The target was holo-[acyl-carrier-protein] synthase from Gammaproteobacteria.

Target sequence: MIVSIGTDICSLSRIESAWRRFGDRFVERVLSAGERRAFYELAVANRAAYLCKRFAAKEALGKALGTGIGAGISWQHMEVRRRRGEAPEVVLSGEAKVRADAMGVERIHLSLSDEKDFALAFAVFESR

Starting antibody Fv, numbered sequentially along each chain: VH: EVQLQQSGPELVKPGASVKMSCKASGYTFTRYVMHWNKQSHGKSLEWIGYINPLFGSTGYNHKFKGKATLTVDKSSSTAYMDVRTLTSEDSAVYYCGREGSDFSLYWGQGTTLTVSS VL: DVLMTQTPLSLPVSLGDQASISCRSSQTLLNEFGFNDLEWYLQKPGQSPKLLIYKISDRASGVPDRFSGSGSGTDFTLKISRVEAEDLGVYYCFQGTHLPPTFGGGTKLEIK

Predicted starting complex, target first:
């Protein structure tokens, strides 16, 4: 049963501006430790798109939680893992996990898409 | 350990320019934005601007636009600030500071600039 | 520019006292990325400022737990539960959320 959904669209130029303004402080705010490892393995030219997709994904997850990010829900409570050719996998921790468990969420589905100027994320929370 | 070593004191005449340096060590220089701050004697700090060493992108406090210019040399892990058209109001201690993810702001020791006729 | 107003300007204490320093911003310090860049610094004579508290309430590495930060919106507080001699100096609040980043005017913590 679908218990919640969330979607977000993120401008690449907005993400690039934040990264240019805040440096890797912005990267470290948005990305988990595991995601940062993958990020630094990318060529620099591909890093902004990675950030943009992860930002959109985590905003979509926050909307699916019903809270948005903030008020106890952190980007660090969320990790998006992806192997080439596979659907993204979402791992929740901290207060985000607590809220998802309270909603009866057993599976999280995430779809990511991007174009030259922006990224889209769509999240579905599923119970039994 | 993170260290920021600033250039020595400067005594200069009004109307001149000065270029001061901030050499970074103990971290990946291009990952973190470098900030510059001014502290006039007995006063609070004023933010001058930032430079992102990876991109060379800068942002300035409107009070210092046209007055201060920030640059970096990636190969030496060194940030520079050029202050032009000096007046006695530019006499201050100038600090470089690196901002990081843990919000430990690592400050240089300061460069004292004295502008005297 | 965001004005950061600190009170008191001077705070005389005896060692072992509790101290409380207030900082008020002219605007909220939350940005669209969720940064709360309210920080507290201590500057001792002849030294660079040293970070004590970031994100309103998080202690920087090596800062004793007698220092605590709190607040929200536009009102923020730094507390020192038991003042020690090493705590004397000038305290500054700082916001980095809005350009230009701005410092408070400072609070001098000194012995009565």
């Amino acid at each position: 049963m679908i218990v919640s959904i969330g979607t977000d669209i993120c401008s690449l130029s907005r993400i690039e501006s934040a990264w240019r303004r805040f440096g890797d402080r912005f990267v470290e705010r948005v990305l988990s430790a595991g995601e940062r490892r993958a990020f630094y393995e990318l060529a620099v030219a591909n890093r902004a798109a990675y950030l943009c997709k992860r930002f959109a994904a985590k905003e979509a997850l926050g909307k699916a939680l019903g809270t948005g990010i903030g008020a106890g829900i952190s980007w660090q409570h969320m990790e998006v893992r992806r192997r080439r050719g596979e659907a993204p996998e979402v791992v929740l921790s901290g207060e985000a996990k607590v809220r998802a468990d309270a909603m009866g969420v057993e599976r999280i589905h995430l779809s990511l898409s991007d174009e030259k100027d922006f990224a889209l994320a769509f999240a579905v929370f599923e119970s039994r | 350990e993170v260290q920021l070593q600033q250039s020595g004191p400067e005594l200069v005449k009004p109307g001149a320019s000065v270029k001061m340096s901030c050499k970074a060590s103990g971290y990946t220089f291009t990952r973190y934005v470098m900030h510059w701050n001014k502290q006039s004697h007995g006063k609070s700090l004023e933010w001058i601007g930032y430079i992102n060493p990876l991109f060379g992108s800068t942002g300035y406090n409107h009070k210092f636009k046209g007055k201060a210019t920030l640059t970096v040399d990636k190969s030496s892990s060194t940030a520079y600030m050029d202050v032009r058209t000096l007046t006695s109001e530019d006499s201050a201690v100038y600090y470089c500071g690196r901002e990081g993810s843990d919000f430990s702001l690592y400050w240089g020791q300061g460069t004292t600039l004295t502008v005297s006729s | 520019d965001v004005l950061m107003t600190q009170t008191p300007l001077s705070l005389p204490v005896s060692l072992g006292d509790q101290a409380s320093i207030s900082c008020r911003s002219s605007q909220t310090l939350l940005n669209e990325f969720g940064f709360n860049d309210l920080e507290w610094y201590l500057q001792k004579p002849g030294q660079s400022p040293k970070l004590l508290i970031y994100k309103i309430s998080d202690r920087a590495s090596g800062v004793p737990d007698r220092f605590s930060g709190s607040g929200s919106g536009t009102d923020f507080t730094l507390k020192i539960s038991r003042v020690e001699a090493e705590d004397l100096g000038v305290y500054y609040c700082f916001q980095g959320t809005h350009l230009p980043p701005t410092f408070g005017g400072g609070t001098k913590l000194e012995i009565k």

Every structure and outcome I describe was computed, with effects judged by comparing predicted interfaces, and none was measured.

The first variant combined heavy N52A and heavy S57G. The way I saw it, the pair was a large predicted loss for binding. In the starting design, these CDR-H2 side chains made hydrogen bonds to the target's backbone, heavy N52 at W19 and R20, and heavy S57 at R20. Alanine and glycine have no side-chain groups that can do that, and the variant could not be placed reliably on the target. I inferred that at least one of these polar anchors mattered, and the starting design remained the incumbent, the best so far.

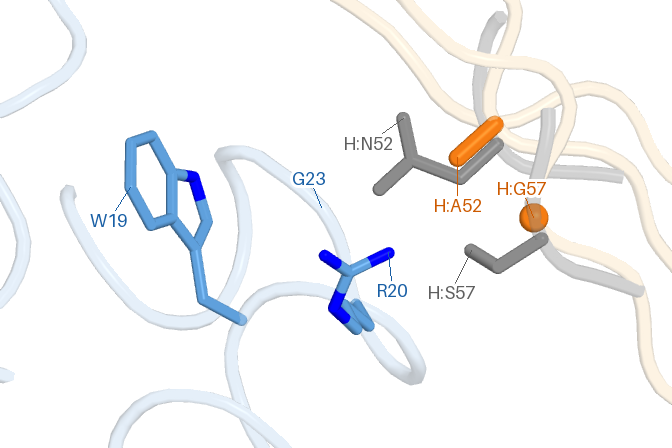
Heavy N52A and S57G laid onto the earlier pose near target W19, R20 and G23, with old side chains in gray, new ones in orange and target residues in blue. Dashes in these pictures mark polar contacts in a single prediction; the discussion ignores those that don't recur across predictions.

Next came light L30D with light G34F, both in CDR-L1. Together they seemed to enhance predicted affinity, and this variant became the incumbent. Position 30 had no lasting contact with the target as either leucine or aspartate. Light G34 had only grazed target R29 and W75, whereas the phenylalanine lay against F22, R25, F26 and R29, displacing light F35 as the partner of F22 and F26. An aromatic ring suits such a patch, since it can meet both other rings and the long arms of arginines. That made it the likelier contributor, although the mutations arrived together.

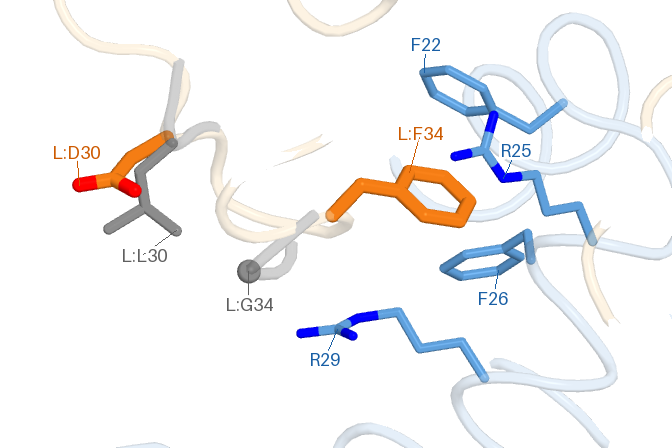
Light G34F and L30D, with the old binder laid onto the new pose, near target F22, R25, F26 and R29.

With heavy R31K and heavy Y32N in CDR-H1, predicted affinity fell sharply relative to the incumbent. Heavy R31 had rested against target D24 and Y40 and shared a backbone-to-backbone hydrogen bond with D24. Heavy Y32 had leaned on E28 and hydrogen-bonded to it. Lysine kept the charge but lacked arginine's flat tip, and asparagine was much shorter than tyrosine. Either could have spoiled the fit, but with no trustworthy pose I could not tell which.

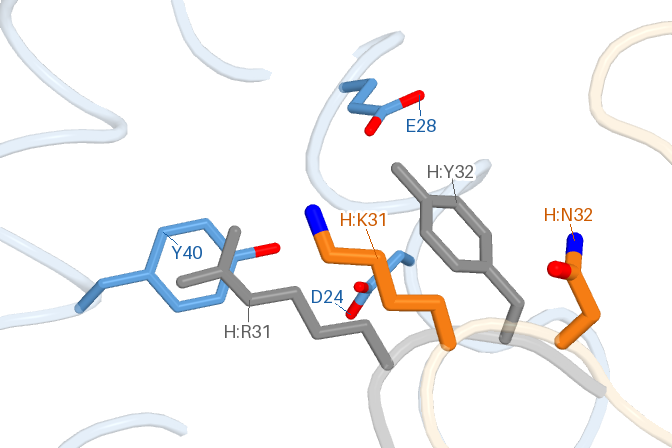
Heavy R31K and Y32N with target D24, E28 and Y40.

The modelled grip of the variant carrying heavy L54R and light F35M loosened greatly. Heavy L54, in CDR-H2, had sat against target W19. The arginine still did, but it brought a positive charge close to target R47. In CDR-L1, light F35 had by now only been brushing R29 and I69, and the methionine reached F22. Repulsion from R47 was a plausible cause, though losing the ring at light 35 may also have counted. Neither mutation was kept.

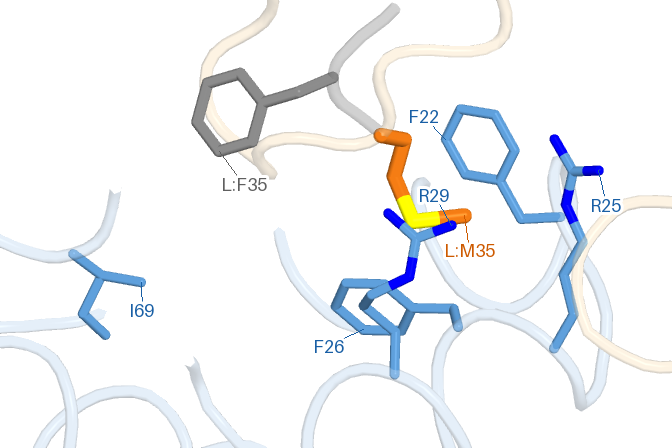
Light F35M with target F22, R25, F26, R29 and I69.

Then came heavy F55D with light F34L, which I read as a large loss for predicted binding. Heavy F55, in CDR-H2, had covered target W19 and R20, and light F34 had occupied the patch formed by F22, R25, F26 and R29. This variant removed both rings and yielded no dependable pose. Aspartate is a poor partner for a tryptophan face, and leucine offers less flat surface than phenylalanine, so both were suspects.

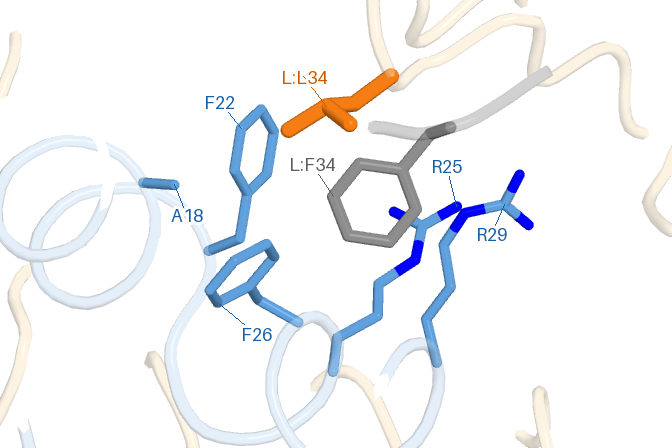
Light F34L laid onto the earlier pose, with target A18, F22, R25, F26 and R29.

Heavy V33I together with light E32Y seemed to diminish predicted affinity. In CDR-H1, the larger isoleucine kept valine's contact with target F22 and also reached R21 and G23. In CDR-L1, however, light E32 had formed a salt bridge with target R14, which the tyrosine hardly reached. My inference was that the lost charge pair outweighed any added packing, though the isoleucine might itself have been too bulky. The incumbent stayed.

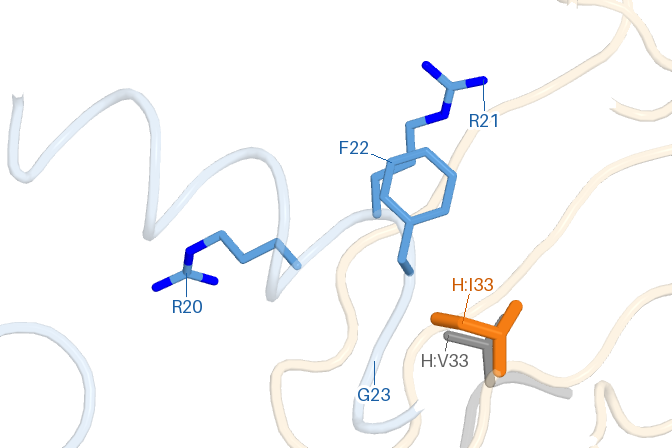
Heavy V33I with target R20, R21, F22 and G23.

Following heavy R31Q and light F34Y, computed affinity dropped far below the incumbent's. Glutamine removed the positive charge that heavy R31 had held near target D24, and tyrosine added a hydroxyl to the ring that lay against F22 and F26. A hydroxyl needs room and a polar partner, which that spot may not have offered. No reliable pose emerged, so these remained guesses.

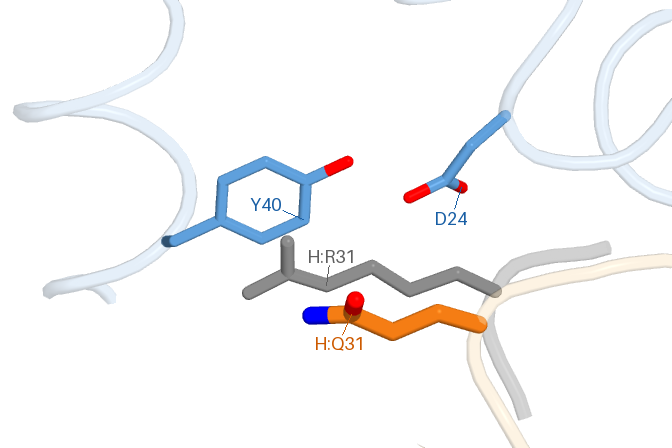
Heavy R31Q laid onto the earlier pose, with target D24 and Y40.

With heavy L105R in CDR-H3 and light G96N in CDR-L3, the predicted grip tightened, and both mutations passed into a new incumbent. Light G96 had only skimmed target R21, while the asparagine hydrogen-bonded to R25 through its own backbone. Heavy L105 had made no consistent contact, and the arginine came close to target R25, which on its face was unfavorable. Elsewhere, heavy D102 gained a salt bridge with R29. Perhaps the loops settled into a position whose new polar contacts outweighed the repulsion, but I could credit neither mutation alone.

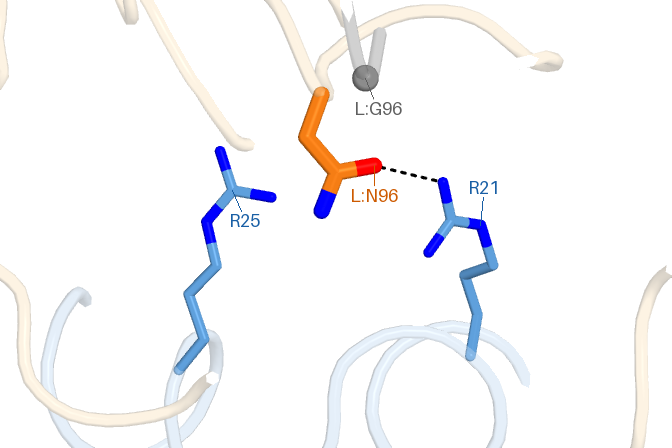
Light G96N with target R21 and R25.

As I saw it, heavy S101K with heavy D102L, both in CDR-H3, was a loss for predicted binding. The backbone of heavy S101 had hydrogen-bonded to target E28, whereas the lysine merely rested against E28 and formed no salt bridge despite its opposite charge. The leucine gave up heavy D102's salt bridge with R29 and scarcely touched E28. Trading polar contacts for loose packing on so charged a surface probably explained the decline, and the pair was dropped.

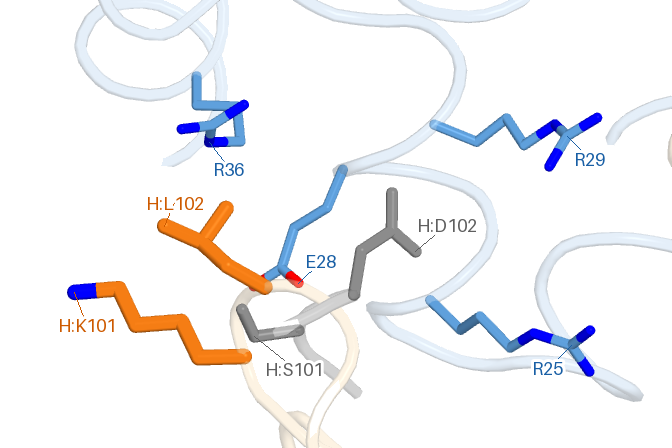
Heavy S101K and D102L with target R25, E28, R29 and R36.

Light P101L, on its own in CDR-L3, appeared to raise predicted affinity and was carried forward. The proline had no regular contact, and the leucine only grazed target R21, so the larger changes lay elsewhere. The backbone of light F33 gained a hydrogen bond to R29, and heavy R105 no longer sat close to R25. Meanwhile, heavy S101 lost its backbone bond to E28, and heavy D102 its salt bridge with R29. Replacing the rigid proline may have let the binder settle differently, but the contacts did not clearly explain the gain.

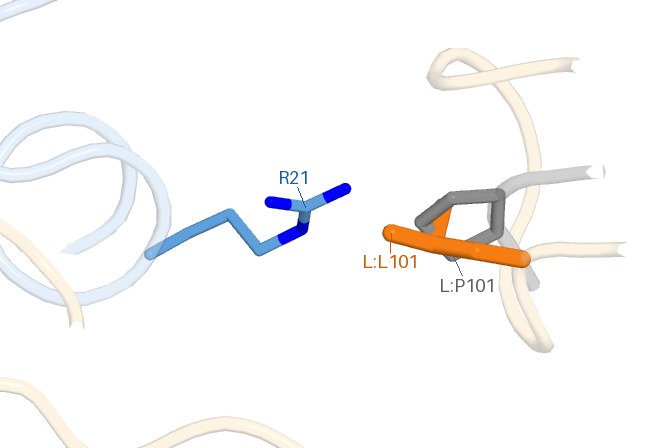
Light P101L with target R21.

After light L99R, also in CDR-L3, predicted affinity decreased steeply against this new incumbent. The leucine had lain along target R21, a reasonable match for the hydrocarbon part of an arginine. Its replacement put one positive charge beside another. Light F33 picked up contact with R14 and light F34 with F26, but light F33's bond to R29 disappeared, as did heavy S57's packing against R20. Repulsion from R21 was the simplest explanation, and the leucine stayed.

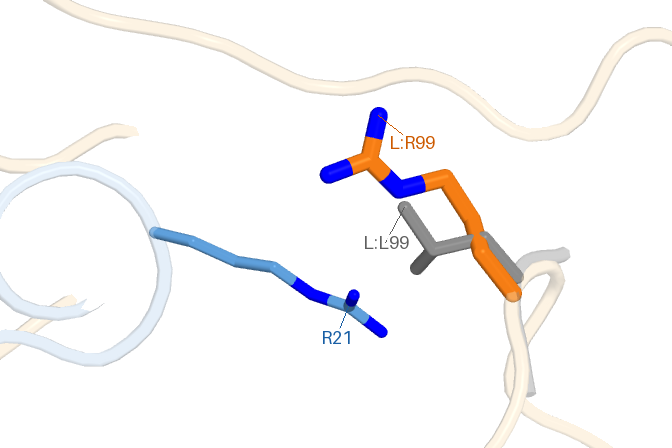
Light L99R with target R21.

The computed grip of the heavy F55M variant loosened. Methionine touched the same target residues as the phenylalanine, W19 and R20, while heavy R105 again came close to R25. Since the partners at position 55 were unchanged, I suspected the quality of the fit: a flexible chain may cover tryptophan and arginine less well than a flat ring. That reading also agreed with the earlier variant containing heavy F55D, and the phenylalanine was retained.

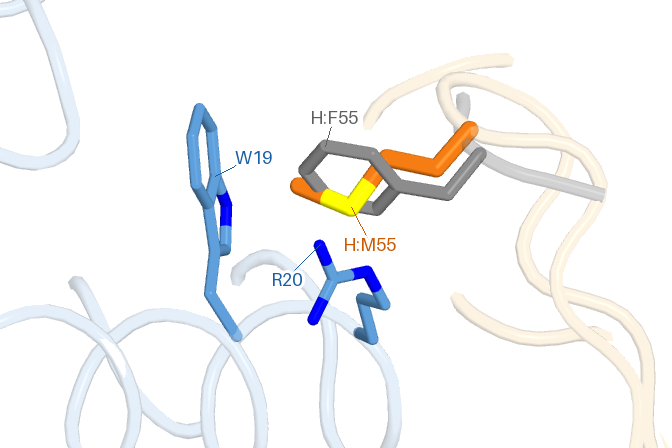
Heavy F55M with target W19 and R20.

To my eye, heavy S101P was a non-event for predicted binding. Proline sat against target E28 as the serine had, and light K55, in CDR-L2, was no longer near the like-charged R29. Proline has no backbone NH to donate, but heavy S101's backbone bond to E28 was already absent from the incumbent, so there was presumably little to lose. The incumbent kept its serine.

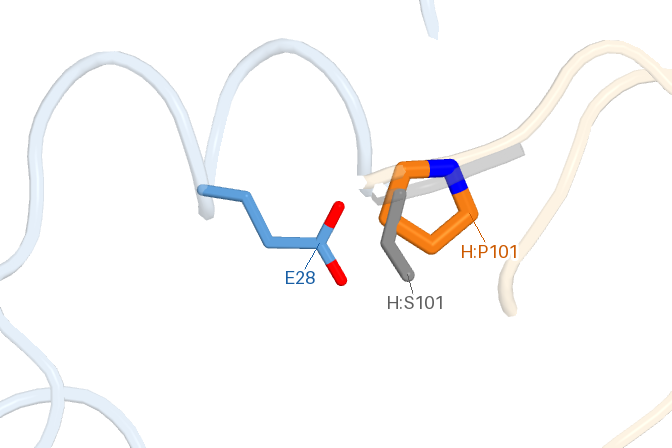
Heavy S101P with target E28.

Light F34L, this time alone, seemed to diminish predicted affinity severely. In the incumbent, the ring contacted target F22, R25 and R29. Leucine held on to F22 and R29 but lost R25, and light F33's backbone bond to R29 went too. Heavy D102 and light D37 gained salt bridges with R29, and light N96 bonded to R25 through its backbone, yet these did not compensate. Here the effect belonged to a single mutation, and it suggested that this site needed the shape of phenylalanine as well as its hydrophobicity.

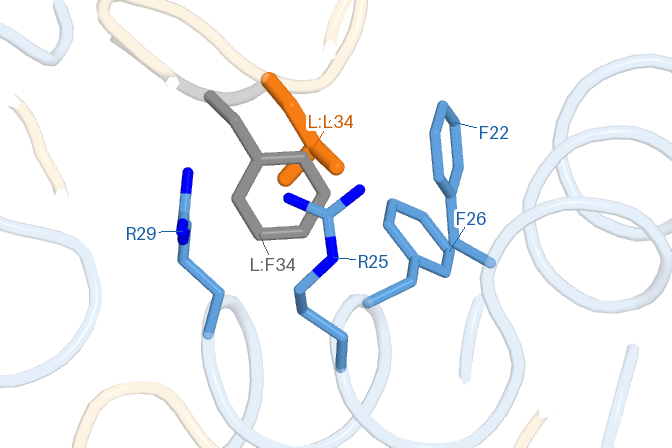
Light F34L with target F22, R25, F26 and R29.

With heavy R31H and heavy N52Y, modelled affinity ended up well below the incumbent's, a large decrease. Histidine kept the backbone bond with target D24 and the contact with Y40, but no longer packed against D24. Tyrosine hydrogen-bonded to W19 and lay against R20 and G23, replacing asparagine's bonds to the backbone of W19 and R20. Nearby, heavy Y32 lost its packing against E28 and heavy S57 against R20. On the light chain, F33's bond to R29 vanished while F34, D37 and N96 gained contacts. The bulky tyrosine may have shifted the interface, though the histidine could have shared the blame.

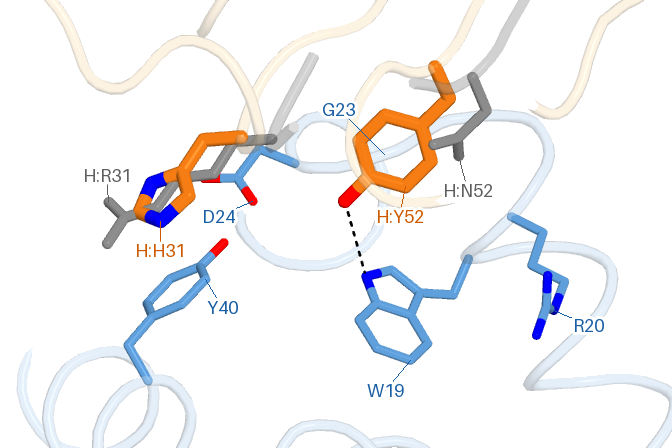
Heavy N52Y and R31H with target W19, R20, G23, D24 and Y40.

The best design overall was therefore the incumbent established by light P101L, which also carried light L30D, G34F and G96N and heavy L105R. Its interface was modelled with confidence, and its predicted binding was far better than that of the starting design.

Final design: VH: EVQLQQSGPELVKPGASVKMSCKASGYTFTRYVMHWNKQSHGKSLEWIGYINPLFGSTGYNHKFKGKATLTVDKSSSTAYMDVRTLTSEDSAVYYCGREGSDFSRYWGQGTTLTVSS VL: DVLMTQTPLSLPVSLGDQASISCRSSQTLDNEFFFNDLEWYLQKPGQSPKLLIYKISDRASGVPDRFSGSGSGTDFTLKISRVEAEDLGVYYCFQNTHLPLTFGGGTKLEIK

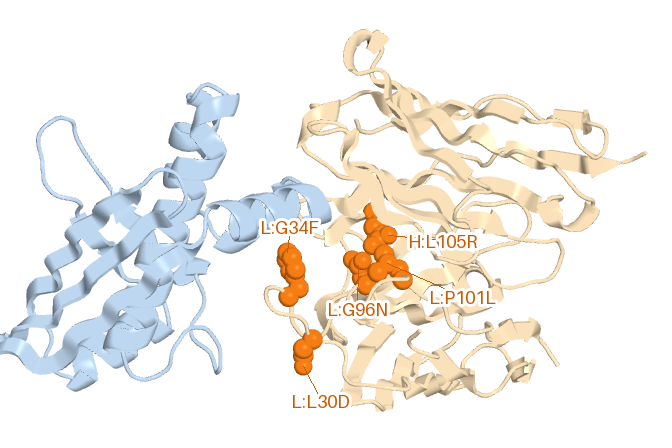
The whole final complex, with the target in pale blue, the binder in pale orange and the side chains that differ from the start as orange spheres.

So what did this target want from a binder? On a largely helical surface mixing arginines with aromatic residues, the predictions favored rings in particular places. The clearest were phenylalanine at light 34, against target F22, R25 and R29, and at heavy 55, against W19 and R20. Leucine fared worse at the first and methionine at the second. Leucine was favored at light 99, alongside R21, and over proline at light 101, apparently for indirect reasons. Light F33, against A18, F26 and F55, and heavy Y50, against R21, added aromatic contact but were never varied.

Around those positions, the predictions favored keeping the polar anchors: small hydrogen-bonding side chains at heavy 52 and 57 for the target backbone at W19 and R20, arginine at heavy 31 by D24, tyrosine at heavy 32 by E28, and an acid at light 32 for R14. That evidence came from paired mutations, so it was less specific. Heavy E99 and light D37, also never varied, supplied salt bridges to R25.

The predictions argued against a positive charge facing target R21, and possibly one near R47, although heavy R105 showed that an added arginine could be tolerated elsewhere. Above all, they disfavored giving up a well-seated ring, even when new polar contacts appeared in exchange.